Side-chain replacements in a nanobody against nucleoid-associated protein B0537_01185

Our target was nucleoid-associated protein B0537_01185, from Eubacteriales.

Target sequence: MFGSLGGMLAQVQNMQESLKEVEVTVAVAEGAVTVTMNGAQNLVAVNIAPELIQGDIEHLEDVVMAGIKLAQQESRTKVQEEVAKLTGINVNNFMNMFNS

Starting nanobody, numbered sequentially along the chain: DVQLVESGGGLVQPGGSLRLSCAASGFTSPISLEGWFRQAPGKEREFIGAILTMFGYTYYADSEQGRFTISRDNSKNTLYLQMNSLRPEDTAVYYCAKKEAVQGGGGRREELDYWGQGTLVTVSS

In silico complex, binder last:
């Protein structure tokens, strides 16, 4: 039987708040665009090199989209690392259930 | 003990959509990984995707191409797989699975693995 339900809810709430403090920054186009995203999947910052702004708008849009997609992937990885430290649950172990 | 029951499988035409459900009963940890696997005839079981419960973060197999969406209704303790644009090669038995950690004796966390019995999806004209 679990202990206090209130204690478990508080632990979840604390973990949820700490995930907002987890940030990743990724770079694409040799650093011309960087994207920072937190563990709650919120964009924190986008930085664009001035040279890219003077170029083709469709290229700029493609690079920014690529940066956001990479930031999402890296943020999810970082969150699972934090969850694994706190709970022992590992996404890679789950993905490989019955695959090895 | 947790029990997982899949439902929603059946016969569907190519291009159609289907939503699978996985209802969990019994006591469950509020934080776990829940996900979907499938096994086509003559193939190894393959991972489709998972959701980290309570937080809602989803993880999909690298081979996934955006046709399938995992979601969860926390109030019903039910995991979903929305499958769109179905193709004959999606024909398989679909399994839900859950991995959770609970505090064991001596303060140690333990991992517990659960599987449903599967639901058949057939995509054919």
């Amino acid at each position: 039987m679990f202990g206090s339900l209130g204690g478990m809810l508080a632990q979840v709430q604390n973990m949820q708040e700490s995930l907002k403090e987890v940030e990743v920054t990724v770079a694409v186009a040799e650093g011309a665009v960087t994207v920072t995203m937190n563990g709650a999947q919120n964009l924190v910052a986008v930085n664009i090199a001035p040279e890219l702004i003077q170029g083709d708008i469709e290229h700029l849009e493609d690079v920014v989209m690529a940066g956001i997609k990479l930031a999402q992937q890296e943020s999810r990885t970082k969150v699972q690392e934090e969850v694994a430290k706190l709970t022992g649950i590992n996404v890679n172990n789950f993905m490989n259930m019955f695959n090895s | 003990d947790v029990q997982l029951v899949e439902s929603g499988g059946g016969l569907v035409q190519p291009g159609g959509s289907l939503r699978l459900s996985c209802a969990a009963s019994g006591f469950t940890s509020p934080i776990s990984l829940e996900g979907w696997f499938r096994q086509a005839p003559g193939k190894e079981r393959e991972f489709i995707g998972a959701i980290l419960t309570m937080f809602g973060y989803t993880y999909y197999a690298d081979s996934e191409q955006g046709r399938f969406t995992i979601s969860r209704d926390n109030s019903k303790n039910t995991l979903y797989l929305q499958m769109n644009s179905l193709r004959p090669e999606d024909t398989a038995v679909y399994y839900c699975a859950k991995k959770e950690a609970v505090q064991g004796g001596g303060g140690r966390r333990e991992e517990l693995d659960y599987w449903g019995q599967g639901t058949l999806v057939t995509v054919s004209s």

However plausible they sound, the structures and binding effects described here were computed, never measured.

In the first round, the binder's Gly35, in CDR1, went to Tyr. The glycine had only grazed the target's Phe94. This replacement was predicted to destabilize the complex. No reliable binding pose emerged, perhaps because a ring here would take space that Phe94 needed.

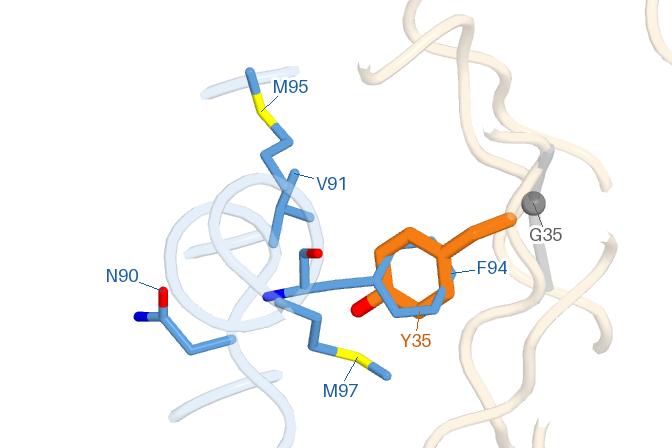
Gly35 to Tyr, overlaid on the earlier pose near target Phe94, with the old residue gray, the new one orange and the target's residues blue. Here and below, any dashes link polar atoms that lie close in one sampled model; only those that persist from model to model count as bonds in the text.

Round two took Lys99 to Tyr in the binder's CDR3, where the lysine lay against target Asn93, Phe94 and Met97. The variant was expected to be a weaker binder than the start. It could not be placed with confidence; a rigid ring may have fitted poorly where a flexible chain had rested.

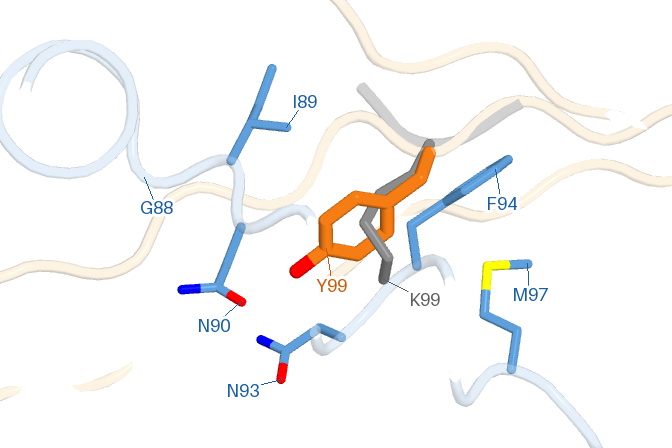
Lys99 to Tyr, overlaid near target Asn93, Phe94 and Met97.

Round three paired Ser29 to Trp in CDR1 with Arg109 to Tyr in CDR3. The serine had brushed target Phe2, and the arginine had leaned on target Thr87. Together the replacements were predicted to destabilize the complex. With two changes and no dependable pose, we cannot blame either alone.

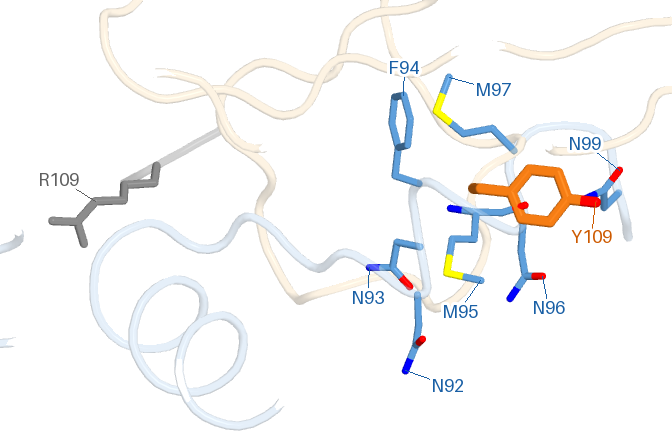
Arg109 to Tyr, overlaid near target Asn93, Phe94 and Met97.

Round four returned to the edge of target Phe94, with the binder's Gly35 to Phe. A weaker binder was expected, and its pose was uncertain. Since phenylalanine lacks tyrosine's hydroxyl, their shared bulk was the likelier problem.

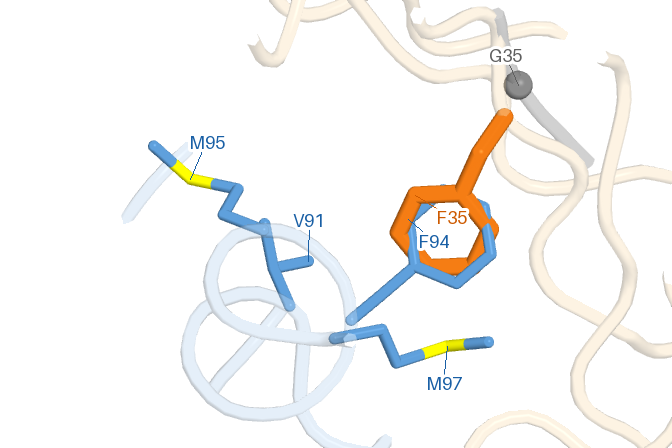
Gly35 to Phe, overlaid near target Val91, Phe94 and Met95.

Target Phe94 also touched the base of the binder's CDR3, where round five changed Ala97 to Asp. The prediction was a less stable complex. There was no trustworthy pose to inspect, but burying a negative charge against a nonpolar ring would probably be costly.

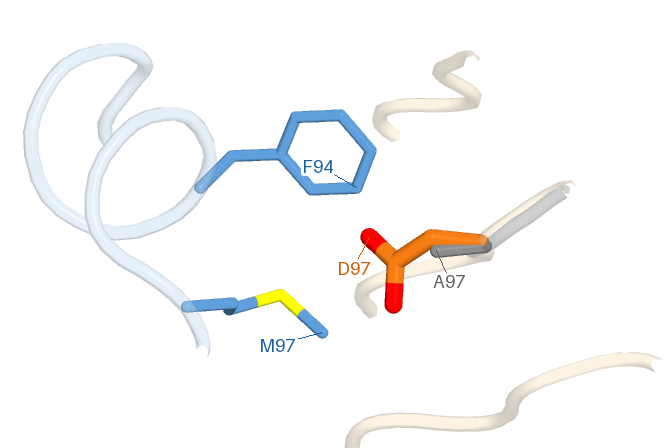
Ala97 to Asp, overlaid near target Phe94 and Met97.

With the start still the current lead, round six changed its Arg109 to Pro, at the contact with target Thr87. This was predicted to stabilize the complex greatly, and the variant became the current lead. Yet the proline made no lasting contact with the target. The pose shifted: binder Phe47 reached target Phe98, binder Met54 reached target Gln16, and binder Phe55 traded Gln16 for target Val79, while CDR1 lost contacts with target Met15 and Val91. The gain may have come from removing an awkward charge or from reshaping the loop.

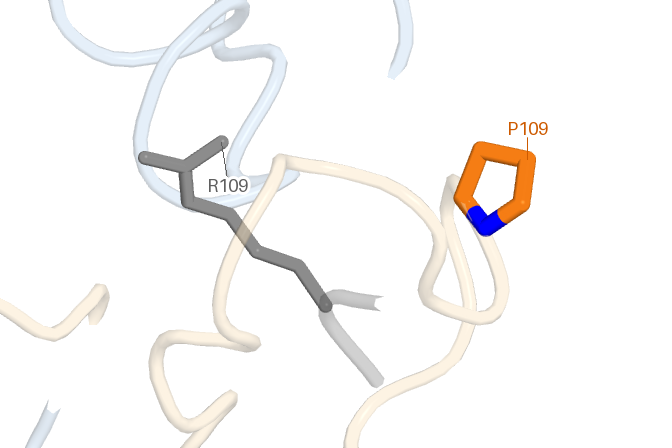
Arg109 to Pro, with the earlier binder overlaid on the variant's pose and no target residue near enough to draw.

Round seven combined Pro109 to Tyr with Glu111 to Val, at two CDR3 positions that had no steady hold on the target. The result was expected to be a stronger binder, and both replacements were carried forward in the current lead. The pose shifted again. Binder Tyr109 hydrogen-bonded to target Gln11 and rested on Leu86 and Thr87, while binder Val111 met the target's Gly88 and Ile89. The pair probably helped by covering this largely nonpolar stretch, where a helix runs into a loop, though we cannot divide the credit. Recall that the same tyrosine had fared differently alongside binder Trp29.

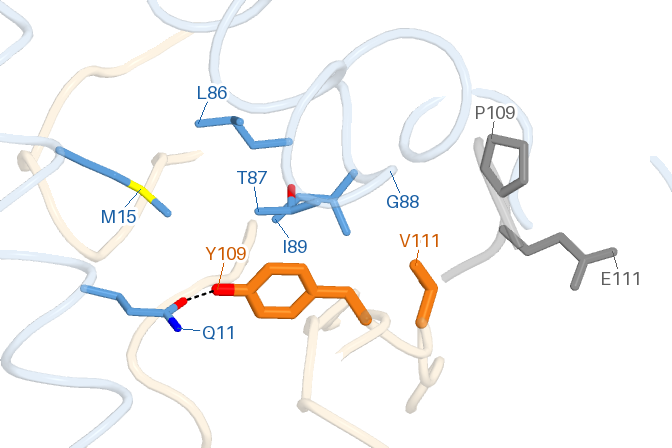
Pro109 to Tyr and Glu111 to Val, overlaid near target Gln11, Leu86, Thr87, Gly88 and Ile89.

In round eight we come to CDR2 and Leu52 to Ile. The leucine had touched Val83 on a target helix. The replacement was predicted to destabilize the complex relative to the current lead. Isoleucine kept no steady contact, although binder Phe55 picked up Val83. Branching closer to the backbone apparently gave the wrong shape to reach that valine.

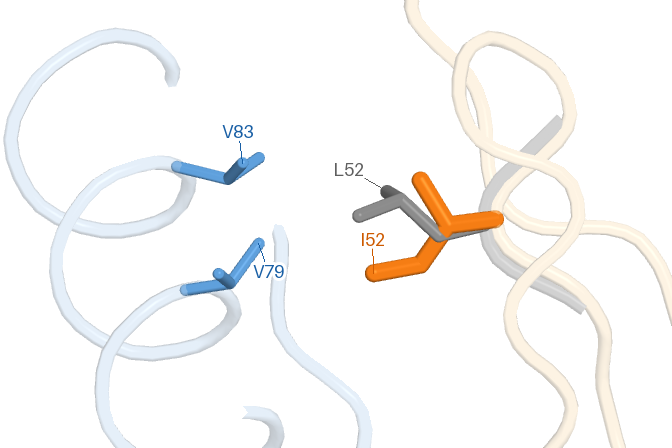
Leu52 to Ile beside target Val79 and Val83.

Round nine changed Tyr59 to Val, also in CDR2. The tyrosine had hydrogen-bonded to the backbone of target Arg76 and lain against Arg76, Gln80 and Val91. This variant was expected to bind more weakly. Valine kept only the Val91 contact, and CDR1 contacts rearranged as well. It was presumably too short to span the target's helix and loop, and it had no hydroxyl to offer.

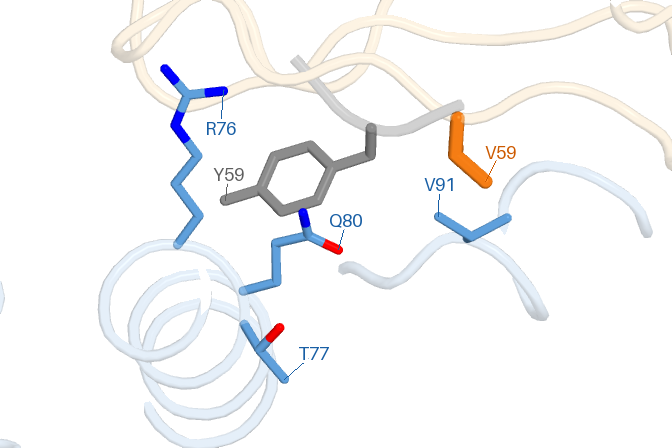
Tyr59 to Val beside target Arg76, Gln80 and Val91.

Round ten added a hydroxyl to CDR2, with Phe55 to Tyr. The phenylalanine had sat among target Met15, Gln16, Leu19 and Val79. Destabilization was predicted. Tyrosine kept all those neighbours and even added a hydrogen bond to the backbone of Met15, so the contacts do not explain the result. Possibly that bond failed to repay the cost of taking a hydroxyl out of water.

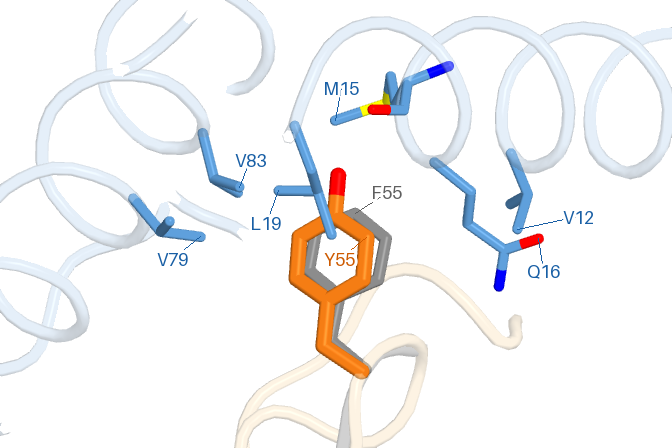
Phe55 to Tyr beside target Met15, Gln16, Leu19 and Val79.

Round eleven brought Ala101 to Val and Gln103 to Gly in CDR3. The alanine had touched target Ile89, while the glutamine had scarcely reached target Gln11. A much weaker binder was expected. No convincing pose was found; crowding at Ile89 or a floppier loop could each have contributed.

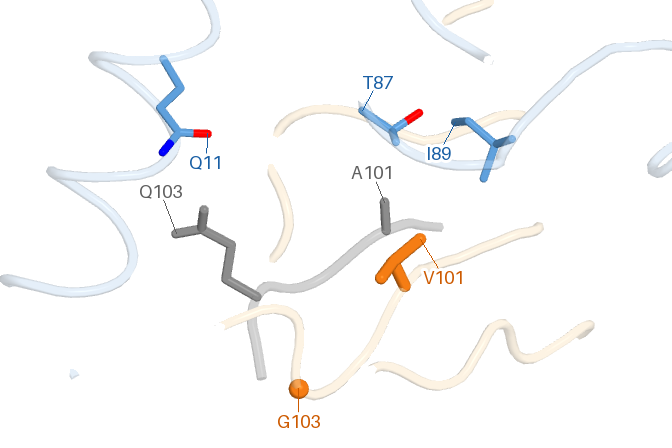
Ala101 to Val and Gln103 to Gly, overlaid near target Gln11, Thr87 and Ile89.

In round twelve, CDR2's Tyr57 went to Asn. The tyrosine had hydrogen-bonded to the backbone of target Gly39 and pressed against Gln41, Arg76 and Val79. The change was predicted to destabilize the complex. Asparagine instead formed hydrogen bonds with target Arg76, including its backbone, but these apparently could not make up for the ring's broad packing and its reach to Gly39.

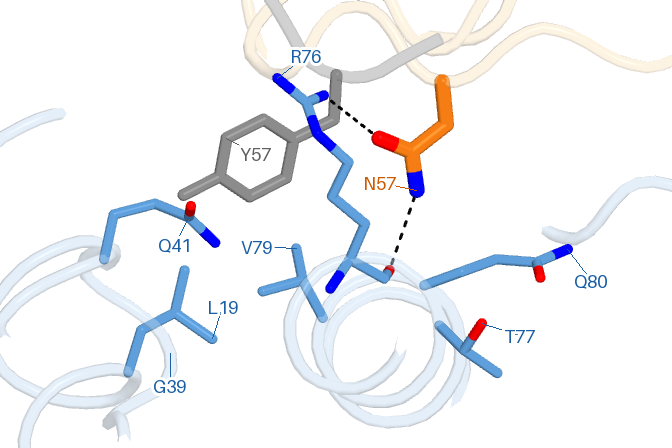
Tyr57 to Asn beside target Gly39, Gln41, Arg76 and Val79.

Round thirteen joined Met54 to Phe in CDR2 with Lys99 to Gln in CDR3. The methionine had touched target Val12 and Val83, and the lysine target Ile89, Asn93, Phe94 and Met97. Predicted stability was about unchanged, so the current lead stayed. The phenylalanine met target Val12, Gln13 and Gln16, while the glutamine kept target Ile89 and Phe94 and hydrogen-bonded to the backbone of Asn90. Both replacements may have been tolerated, or one may have offset the other.

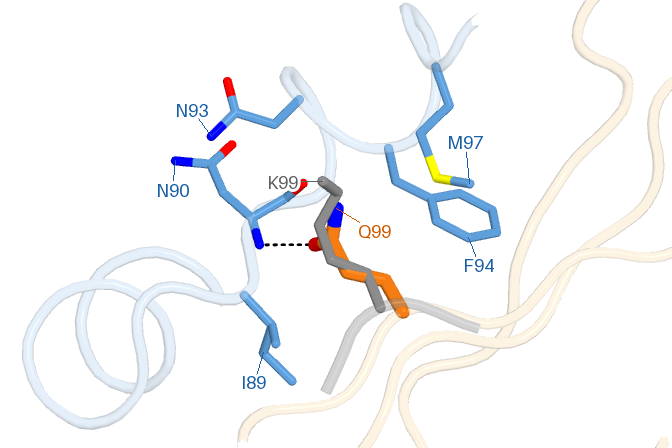
Lys99 to Gln beside target Ile89, Asn90 and Phe94.

Round fourteen repeated Gly35 to Phe, now in the current lead, whose glycine still only skimmed target Phe94. It was predicted to destabilize the complex severely. Again the binder could not be placed reliably, suggesting that the altered CDR3 had opened no room for a ring here.

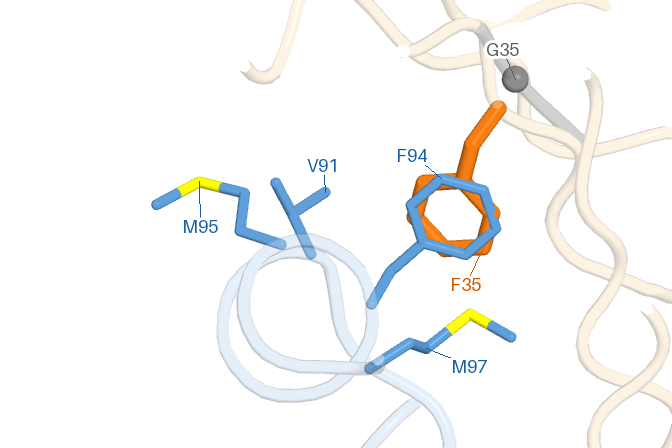
Gly35 to Phe, overlaid near target Phe94, Met95 and Met97.

Round fifteen changed the binder's Met54 to Ile and Ala101 to Met. The former had rested on target Val12 and Val83, the latter on target Ile89. This variant was expected to be a far weaker binder, and its pose was unresolved. As in round eleven, binder position 101 had grown, which hints at limited space, but neither round tested that alone.

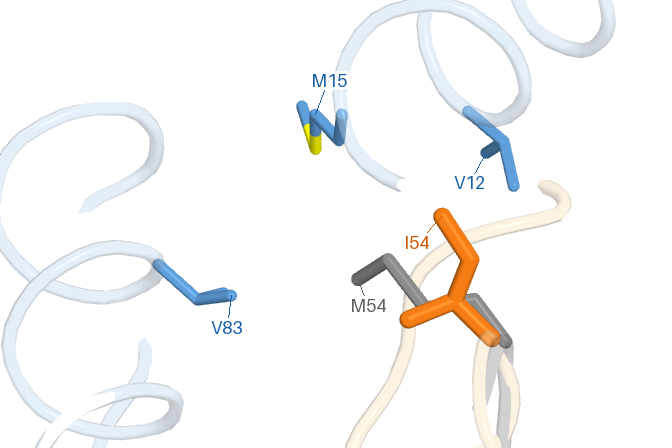
Met54 to Ile, overlaid near target Val12, Met15 and Val83.

Round sixteen took Pro30 to Leu in CDR1, where the proline nestled against Leu5, Met8, Leu9 and Val12 on the target's first helix. The prediction was a large loss of stability. Leucine held only Val12, and the neighbouring binder Ile31 lost its own contact with that valine. Proline's compact ring and constrained backbone probably provided a fit that hydrophobicity alone could not.

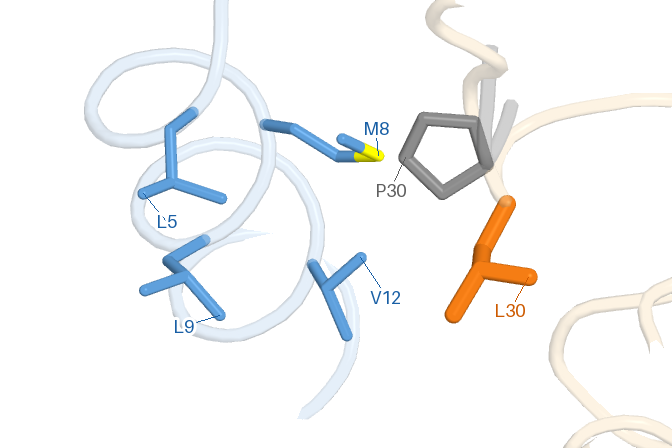
Pro30 to Leu beside target Leu5, Met8, Leu9 and Val12.

Round seventeen changed the binder's Lys99 to Val, amid target Ile89, Asn93, Phe94 and Met97. Much weaker binding was expected, with no credible pose. A short, branched side chain likely could not follow the target's loop as lysine had.

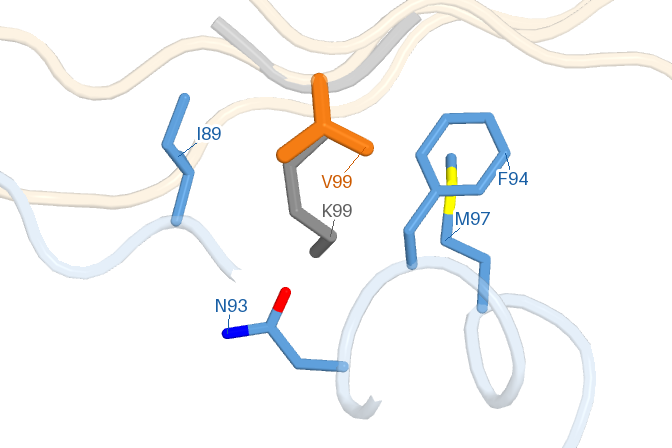
Lys99 to Val, overlaid near target Ile89, Asn93, Phe94 and Met97.

The best design overall was therefore the one from round seven, carrying Arg109 to Tyr and Glu111 to Val. It was expected to be a much stronger binder than the start, with moderate confidence in its modelled interface.

Final sequence: DVQLVESGGGLVQPGGSLRLSCAASGFTSPISLEGWFRQAPGKEREFIGAILTMFGYTYYADSEQGRFTISRDNSKNTLYLQMNSLRPEDTAVYYCAKKEAVQGGGGRYEVLDYWGQGTLVTVSS

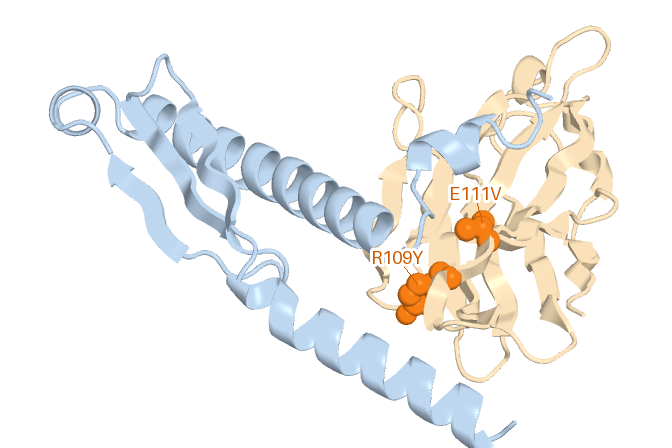
The final complex, with the target pale blue, the binder pale orange, and binder Tyr109 and Val111 as orange spheres.

So what did this target want? The predictions favored broad, mostly nonpolar coverage by closely fitting side chains. Against the target's helices, that meant the binder's compact Pro30, a leucine at 52, a ring without a hydroxyl at 55, and tyrosines at 57 and 59 that combined packing with hydrogen bonds to the target's backbone. In CDR3 they favored Tyr109 and Val111 together over target Leu86 through Ile89, and a long, flexible side chain at 99, where glutamine was tolerated in one pairing. The binder's framework aromatics Phe37, Phe47 and Trp115, never varied, covered the target's loop around Phe94, Met95, Met97 and Phe98.

On the binder, the predictions argued against rings at 35 and 99, valine at 99, aspartate at 97, the original arginine at 109, and shortening either CDR2 tyrosine. More tentatively, they favored keeping position 101 as small as alanine.